# Side-chain changes in a nanobody against cytochrome c

The surface covered by the nanobody lies on a cytochrome c from Pseudomonadota, where helices and neighbouring loops present a mixture of charged and nonpolar residues. All structures and binding outcomes described here come from computation, and none has been measured.

Target sequence: MPCSPIRLALTAAAMLLASTASLLAGDEQLDRGKYLVGISGCNDCHTPGYFMGKPDATRYLGGSEVGFEIPGLGVFHGPNLTPDAETGLGNWTPAQIVTALQTGRRPDGRELAPIMPWRAFANLTPSDATAIAAYVKSLPPVKNKVPGPFGPSQTPTSFVMKLIPPAK

Starting nanobody: QVQLVESGGGLVQAEGSLRLSCLVSGDGVFNYQMGWYRQAPGKQREFVARINWSGEAKYADSVRGRFTISKDNSKKTLYLQMGSLQPEDTAVYYCRLFGPDDYWGQGTQVTVSS

Numbering runs sequentially along each chain, without an antibody scheme. Changes are always in the binder, and target residues are identified as such. Each design is built on, and compared with, the current lead, initially the starting nanobody.

## Design 1: Pro100Glu

Pro100Glu, in CDR3, makes predicted binding much weaker. The proline rests against target Ala57 and Tyr60, and its backbone hydrogen-bonds to target Lys34. The variant has no reliable pose, so the fate of these contacts is unknown.

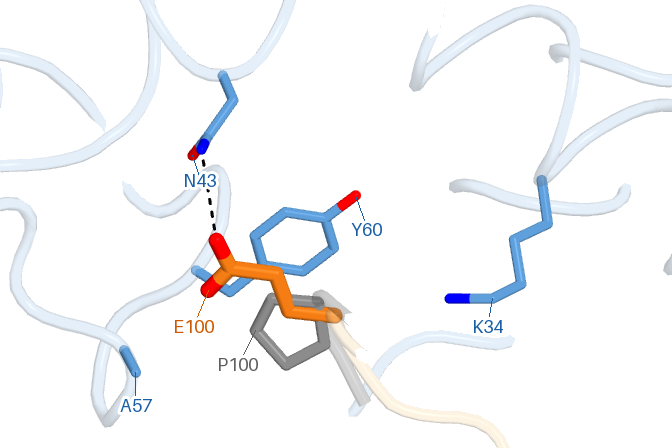
Pro100Glu beside target Lys34, Asn43, Ala57 and Tyr60, with the old side chain gray, the new one orange and target residues blue. Here and below, any dashes link polar atoms that lie close in one sampled model; a bond that most other predictions lack is treated as absent in the text.

## Design 2: Tyr32Leu

With Tyr32Leu in CDR1, the design ranks far lower. Tyrosine lies against target Tyr60, Leu139 and Pro140 and hydrogen-bonds to the backbone of target Ala57. Leucine yields no dependable complex, perhaps because it cannot span these loops as a flat ring does.

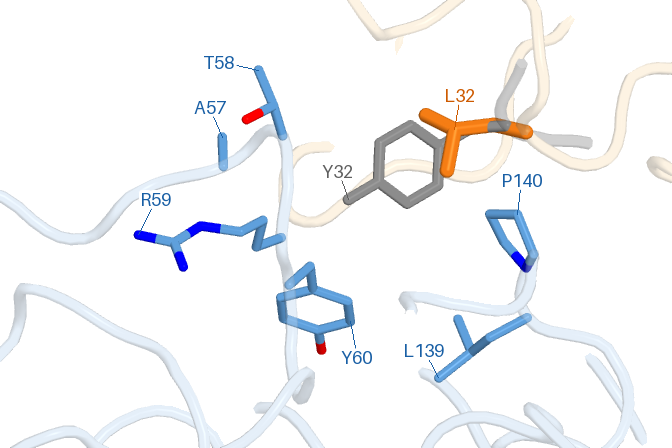
Tyr32Leu with target Ala57, Tyr60, Leu139 and Pro140.

## Design 3: Gly28Glu, Gln33Thr, Arg50His and Arg96Gln

Together, Gly28Glu, Gln33Thr, Arg50His and Arg96Gln are markedly inferior by the score. Gly28 and Gln33 only graze the target, whereas Arg50 and Arg96 form salt bridges with target Asp27 and Asp31, respectively. Losing both positive charges is a plausible cause, but the pose is uncertain and no change is isolated.

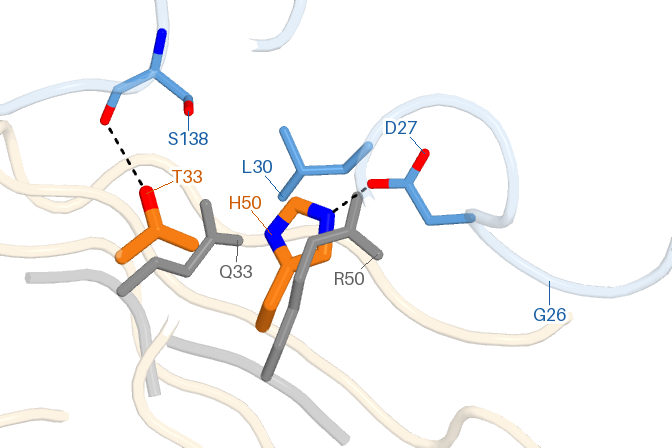
Arg50His and Gln33Thr near target Asp27, Leu30 and Ser138.

## Design 4: Phe98Ile

Predicted binding is stronger with Phe98Ile in CDR3, and this design becomes the current lead. Phenylalanine touches target Leu30 and Lys34, while isoleucine keeps only the latter. The smaller side chain may sit more easily against the helix, though the contacts alone do not explain the gain.

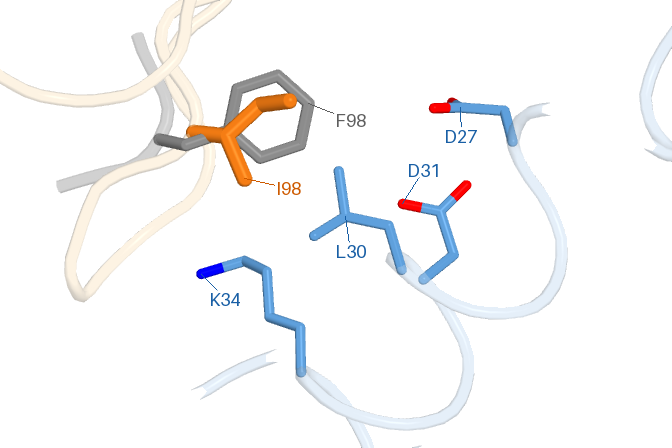
Phe98Ile with target Asp27, Leu30, Asp31 and Lys34.

## Design 5: Tyr32Thr

Tyr32Thr ranks far below the current lead. Threonine retains only target Pro140, giving up the tyrosine's packing with target Ala57, Tyr60 and Leu139 and its hydrogen bonds to the target backbone. Binder Asn31 and Pro100 also lose contacts, suggesting that the ring helps seat its neighbours.

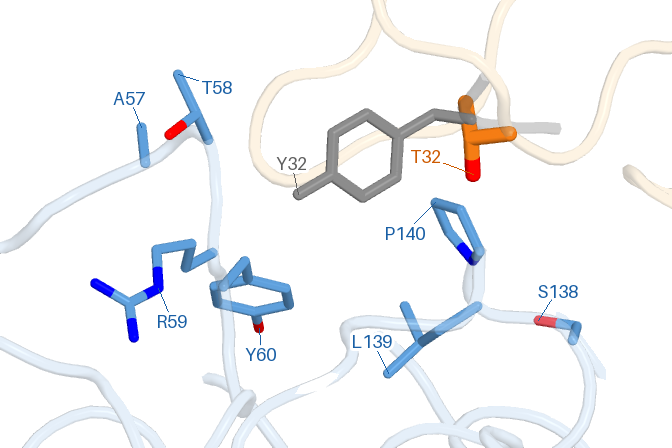
Tyr32Thr amid target Ala57, Tyr60, Leu139 and Pro140.

## Design 6: Val29Leu

Val29Leu, in CDR1, ranks higher and is carried forward. Valine makes no persistent contact, but leucine meets target Ala57 and Thr58. One extra carbon apparently lets a nonpolar side chain reach this loop.

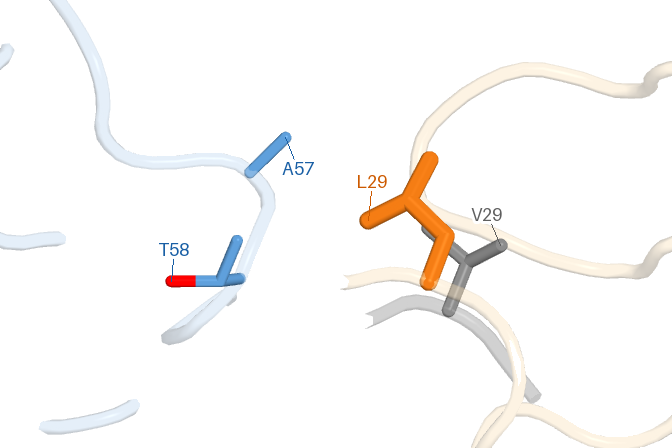
Val29Leu next to target Ala57 and Thr58.

## Design 7: Pro100Glu

On the lead carrying Leu29 and Ile98, Pro100Glu gives much weaker predicted binding. Glutamate keeps the contacts with target Lys34 and Tyr60 and adds a hydrogen bond to target Asn43, but leaves target Ala57. In CDR1, Leu29 loses target Thr58, while Tyr32 loses target Leu139 and its bond to the target Tyr60 backbone. These losses seem to outweigh the new bond.

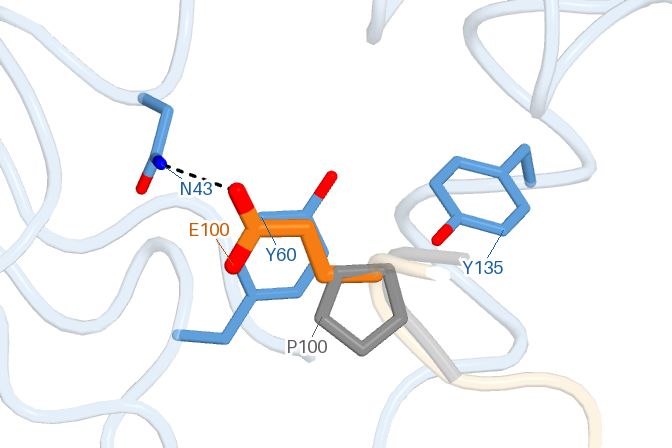
Pro100Glu with target Asn43, Tyr60 and Tyr135, the old binder laid onto the new pose.

## Design 8: Gly99Leu

The CDR3 change Gly99Leu is far inferior by the score. Glycine binds target Lys34 through its backbone, and with leucine no trustworthy pose emerges. A bulky side chain may disturb the shape of the loop.

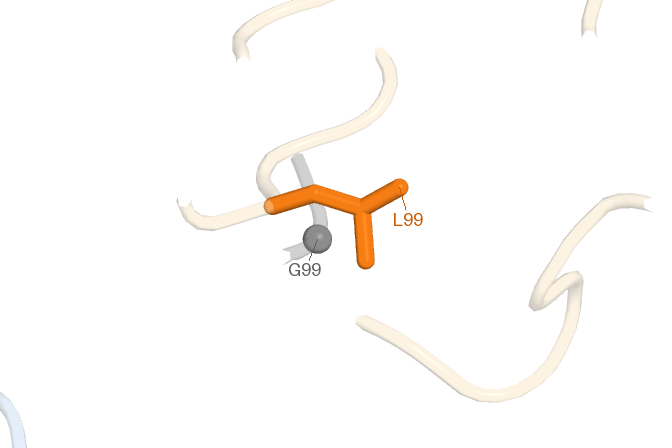
Gly99Leu, with no target residue near enough to be drawn.

## Design 9: Tyr32Glu

Predicted binding is much weaker with Tyr32Glu. The ring that covers target Tyr60, Leu139 and Pro140 gives way to a carboxylate, and the complex cannot be placed reliably. A charge is probably ill suited to this largely nonpolar patch.

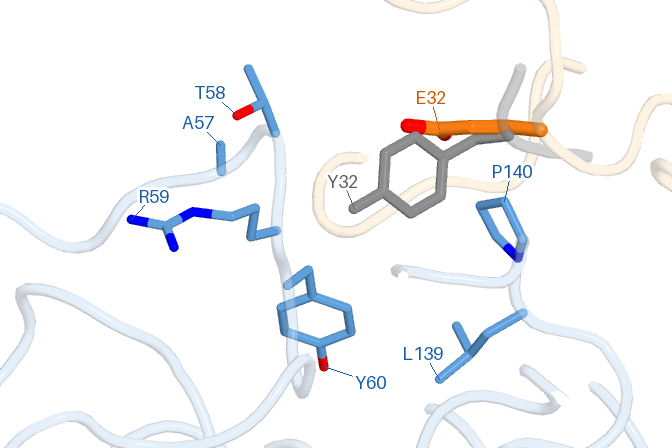
Tyr32Glu facing target Ala57, Tyr60, Leu139 and Pro140.

## Design 10: Gln33Pro, Gly99Ala and Asp101Ile

The combination of Gln33Pro, Gly99Ala and Asp101Ile ranks higher and becomes the current lead. Pro33 settles against target Ser138, which glutamine only brushed. Ala99 preserves the backbone bond to target Lys34, and position 101 stays peripheral. Although Pro100 loses target Ala57, Trp53 in CDR2 gains packing with target Pro83 and Leu139 and a bond to the target Lys137 backbone. Closer seating of Trp53 may explain the gain, but no single change can be credited.

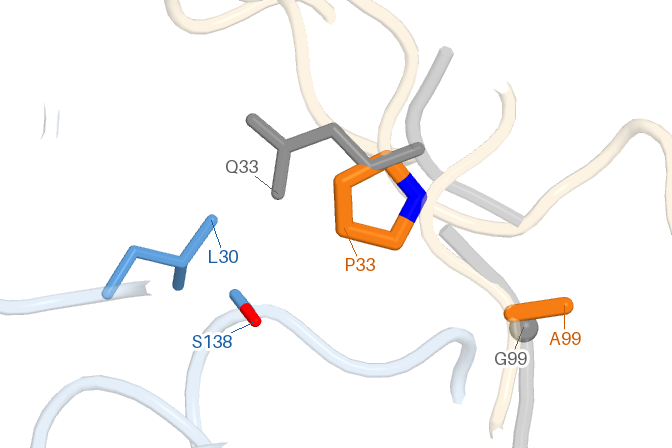
Gly99Ala and Gln33Pro, with target Leu30 and Ser138.

## Design 11: Pro100Glu

In this background Pro100Glu ranks lower, though by less than before. Glutamate again adds a bond to target Asn43 while holding target Lys34 and Tyr60. CDR1 again appears to bear the cost: Leu29 loses target Ala57, and Tyr32 its bond to the target Tyr60 backbone.

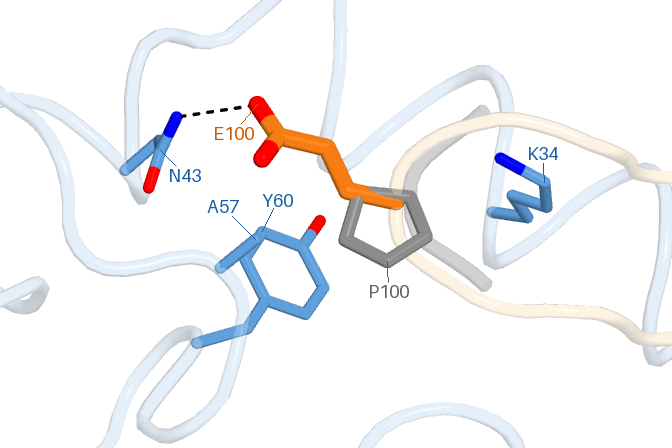
Pro100Glu among target Lys34, Asn43, Ala57 and Tyr60.

## Design 12: Tyr32Phe, Met34Lys, Ser54Asp and Pro100Glu

Tyr32Phe, Met34Lys, Ser54Asp and Pro100Glu jointly give stronger predicted binding, and all four enter the current lead. Phenylalanine forgoes the tyrosine's hydrogen bonds but still covers target Tyr60, Leu139 and Pro140. Glu100 reaches target Asn43, now without losses elsewhere. Binder positions 34 and 54 make no lasting contact before or after.

Since Pro100Glu alone ranks lower on the same lead, its effect evidently depends on the accompanying changes. Removing the tyrosine hydroxyl may let positions 32 and 100 share target Tyr60 more easily, but that pair is not tested separately.

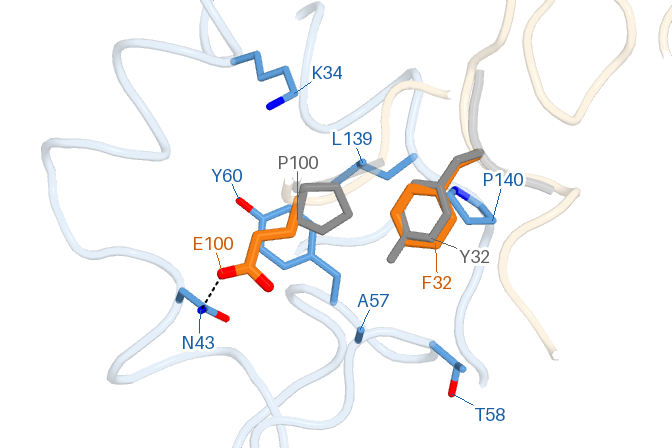
Tyr32Phe and Pro100Glu with target Lys34, Asn43, Tyr60, Leu139 and Pro140.

## Design 13: Asp27Arg

Asp27Arg, in the binder's CDR1, leaves the ranking essentially unchanged and is not retained. Either side chain merely skims target Thr58, which probably explains why reversing the charge matters so little.

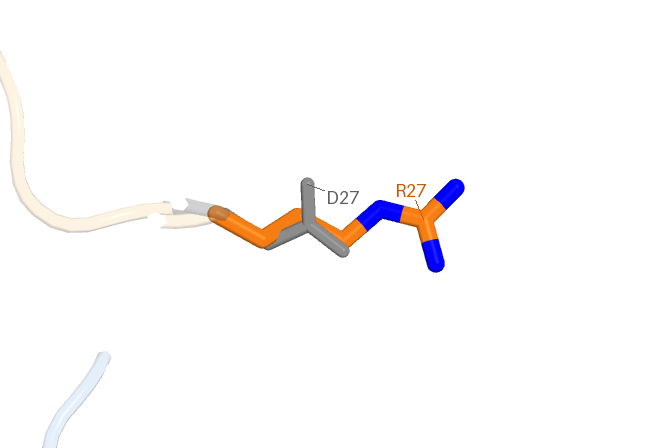
Binder Asp27Arg, with no target residue within drawing range.

## Design 14: Asp27Gly, Leu29Asp, Arg50His and Glu100Gln

The design with Asp27Gly, Leu29Asp, Arg50His and Glu100Gln ranks far lower. The pose moves, and Asp29 meets target Pro140 instead of target Ala57 and Thr58, while Gly27 has no stable contact. His50 trades the salt bridge with target Asp27 for a hydrogen bond and loses target Leu30. Gln100 keeps only target Tyr60. Trp53 and Ile98 also lose contacts, so the cost cannot be assigned to one change.

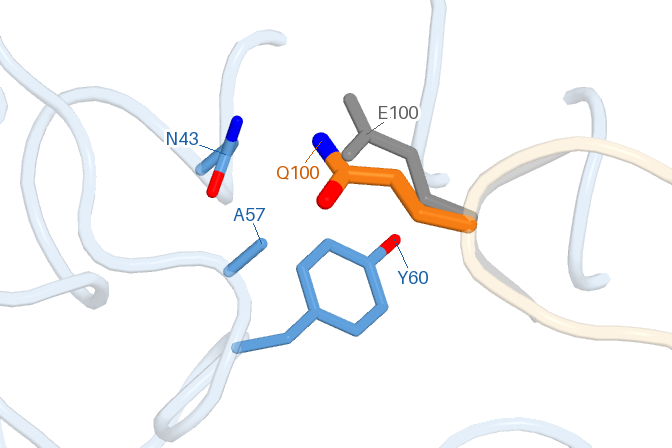
Glu100Gln with target Asn43, Ala57 and Tyr60, the old binder superposed on the new pose.

## Design 15: Arg50Pro

Arg50Pro, in CDR2, leaves predicted binding much weaker. Arginine pairs with target Asp27 and lies against target Leu30, and proline does neither. Also lost are the Lys58 salt bridge to target Asp27, the Phe47 contact with target Gly26 and the Ala99 bond to target Lys34. Arginine seems to anchor this side of the interface, although proline may also distort the binder's strand.

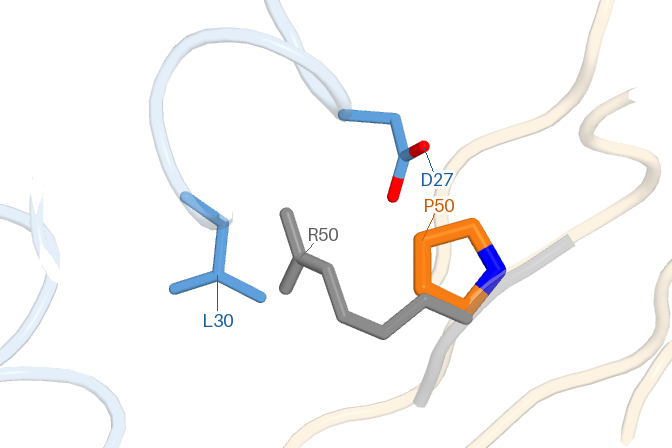
Arg50Pro opposite target Asp27 and Leu30.

## Design 16: Trp53Leu, Lys58His and Glu100Val

By the score, Trp53Leu, Lys58His and Glu100Val together are far inferior. They remove the broad ring lying on target Pro83 and Leu139 to Pro141, a charge partner for target Asp27, and the carboxylate that bonds to target Asn43. No convincing pose results, and any of the three could contribute.

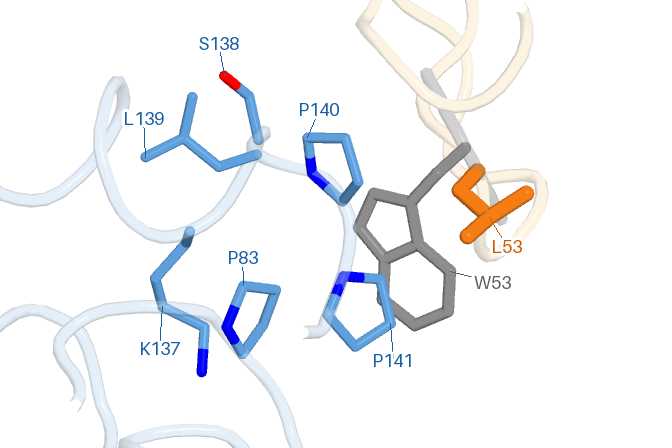
Trp53Leu with target Pro83 and Lys137 through Pro141.

## Design 17: Lys58Ser

Lys58Ser, in CDR2, ranks lower. Short, neutral serine cannot keep the lysine's salt bridge to target Asp27, and Phe47 loses target Gly26. Framework Tyr37 gains a hydrogen bond to target Asp27, but this apparently does not replace the charge pair.

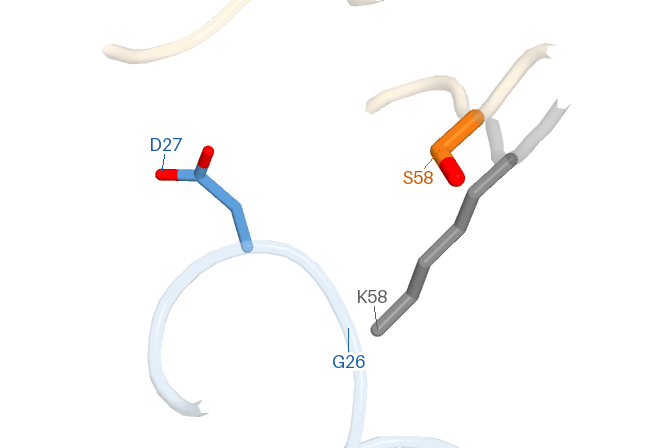
Lys58Ser near target Gly26 and Asp27.

## Design 18: Leu29Met, Phe32Trp and Trp53Gln

With Leu29Met, Phe32Trp and Trp53Gln, predicted binding is much weaker. Trp32 keeps the phenylalanine's contacts, but Met29 lets go of target Ala57 and Thr58. Gln53 retains only target Pro141, losing the tryptophan's other packing and its bonds to the target backbone. Ile98 shifts from target Lys34 to target Leu30, Glu100 loses target Asn43, and Arg96 comes near the like charge of target Lys34. Loss of Trp53 is a likely contributor, though it is not isolated.

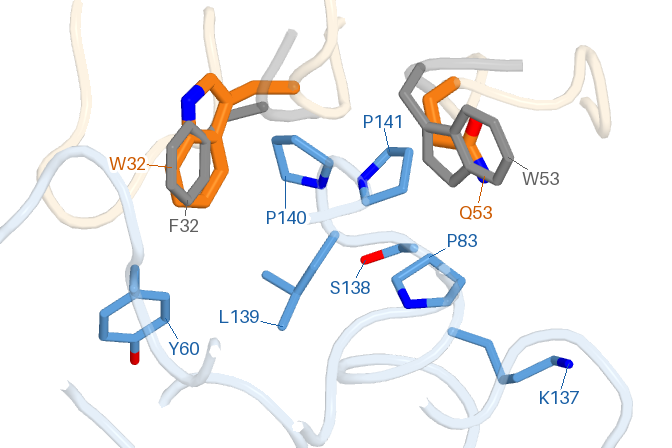
Trp53Gln and Phe32Trp with target Tyr60, Pro83 and Lys137 through Pro141.

## The final nanobody

Design 12 is the best overall, ranking far above the start with a confidently predicted interface. It carries Val29Leu, Tyr32Phe, Gln33Pro, Met34Lys, Ser54Asp, Phe98Ile, Gly99Ala, Pro100Glu and Asp101Ile.

Final sequence: QVQLVESGGGLVQAEGSLRLSCLVSGDGLFNFPKGWYRQAPGKQREFVARINWDGEAKYADSVRGRFTISKDNSKKTLYLQMGSLQPEDTAVYYCRLIAEIDYWGQGTQVTVSS

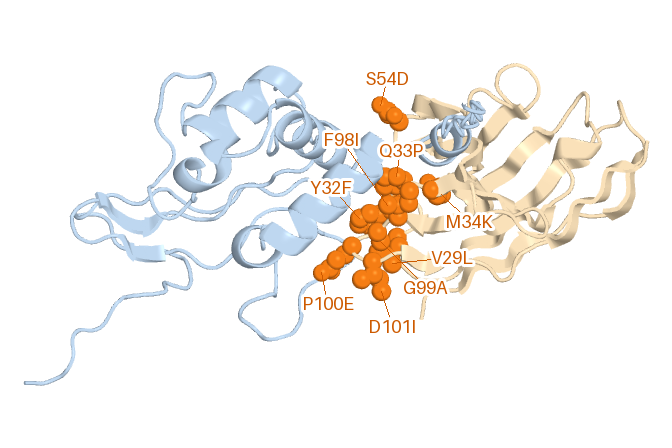
The final complex, with the target pale blue, the binder pale orange and side chains that differ from the start as orange spheres.

## What the target wants from a binder

The predictions favor an aromatic ring at binder position 32, across target Tyr60, Leu139 and Pro140, and leucine at 29 against target Ala57 and Thr58. Trp53 covers the proline-rich loop, although it is only ever replaced alongside other changes. The acidic side of the site favors long, positive side chains: Arg50 and Lys58 for target Asp27 and, on less direct evidence, Arg96 for target Asp31.

Beside target Lys34, the models favor isoleucine over phenylalanine at 98 and a small residue at 99. Position 100 suits proline, with glutamate favored only in the company of Phe32, binder Lys34 and Asp54. The changes they disfavor are a smaller, nonaromatic or charged residue at 32, bulk at 99, and removal of the positive charges facing target Asp27.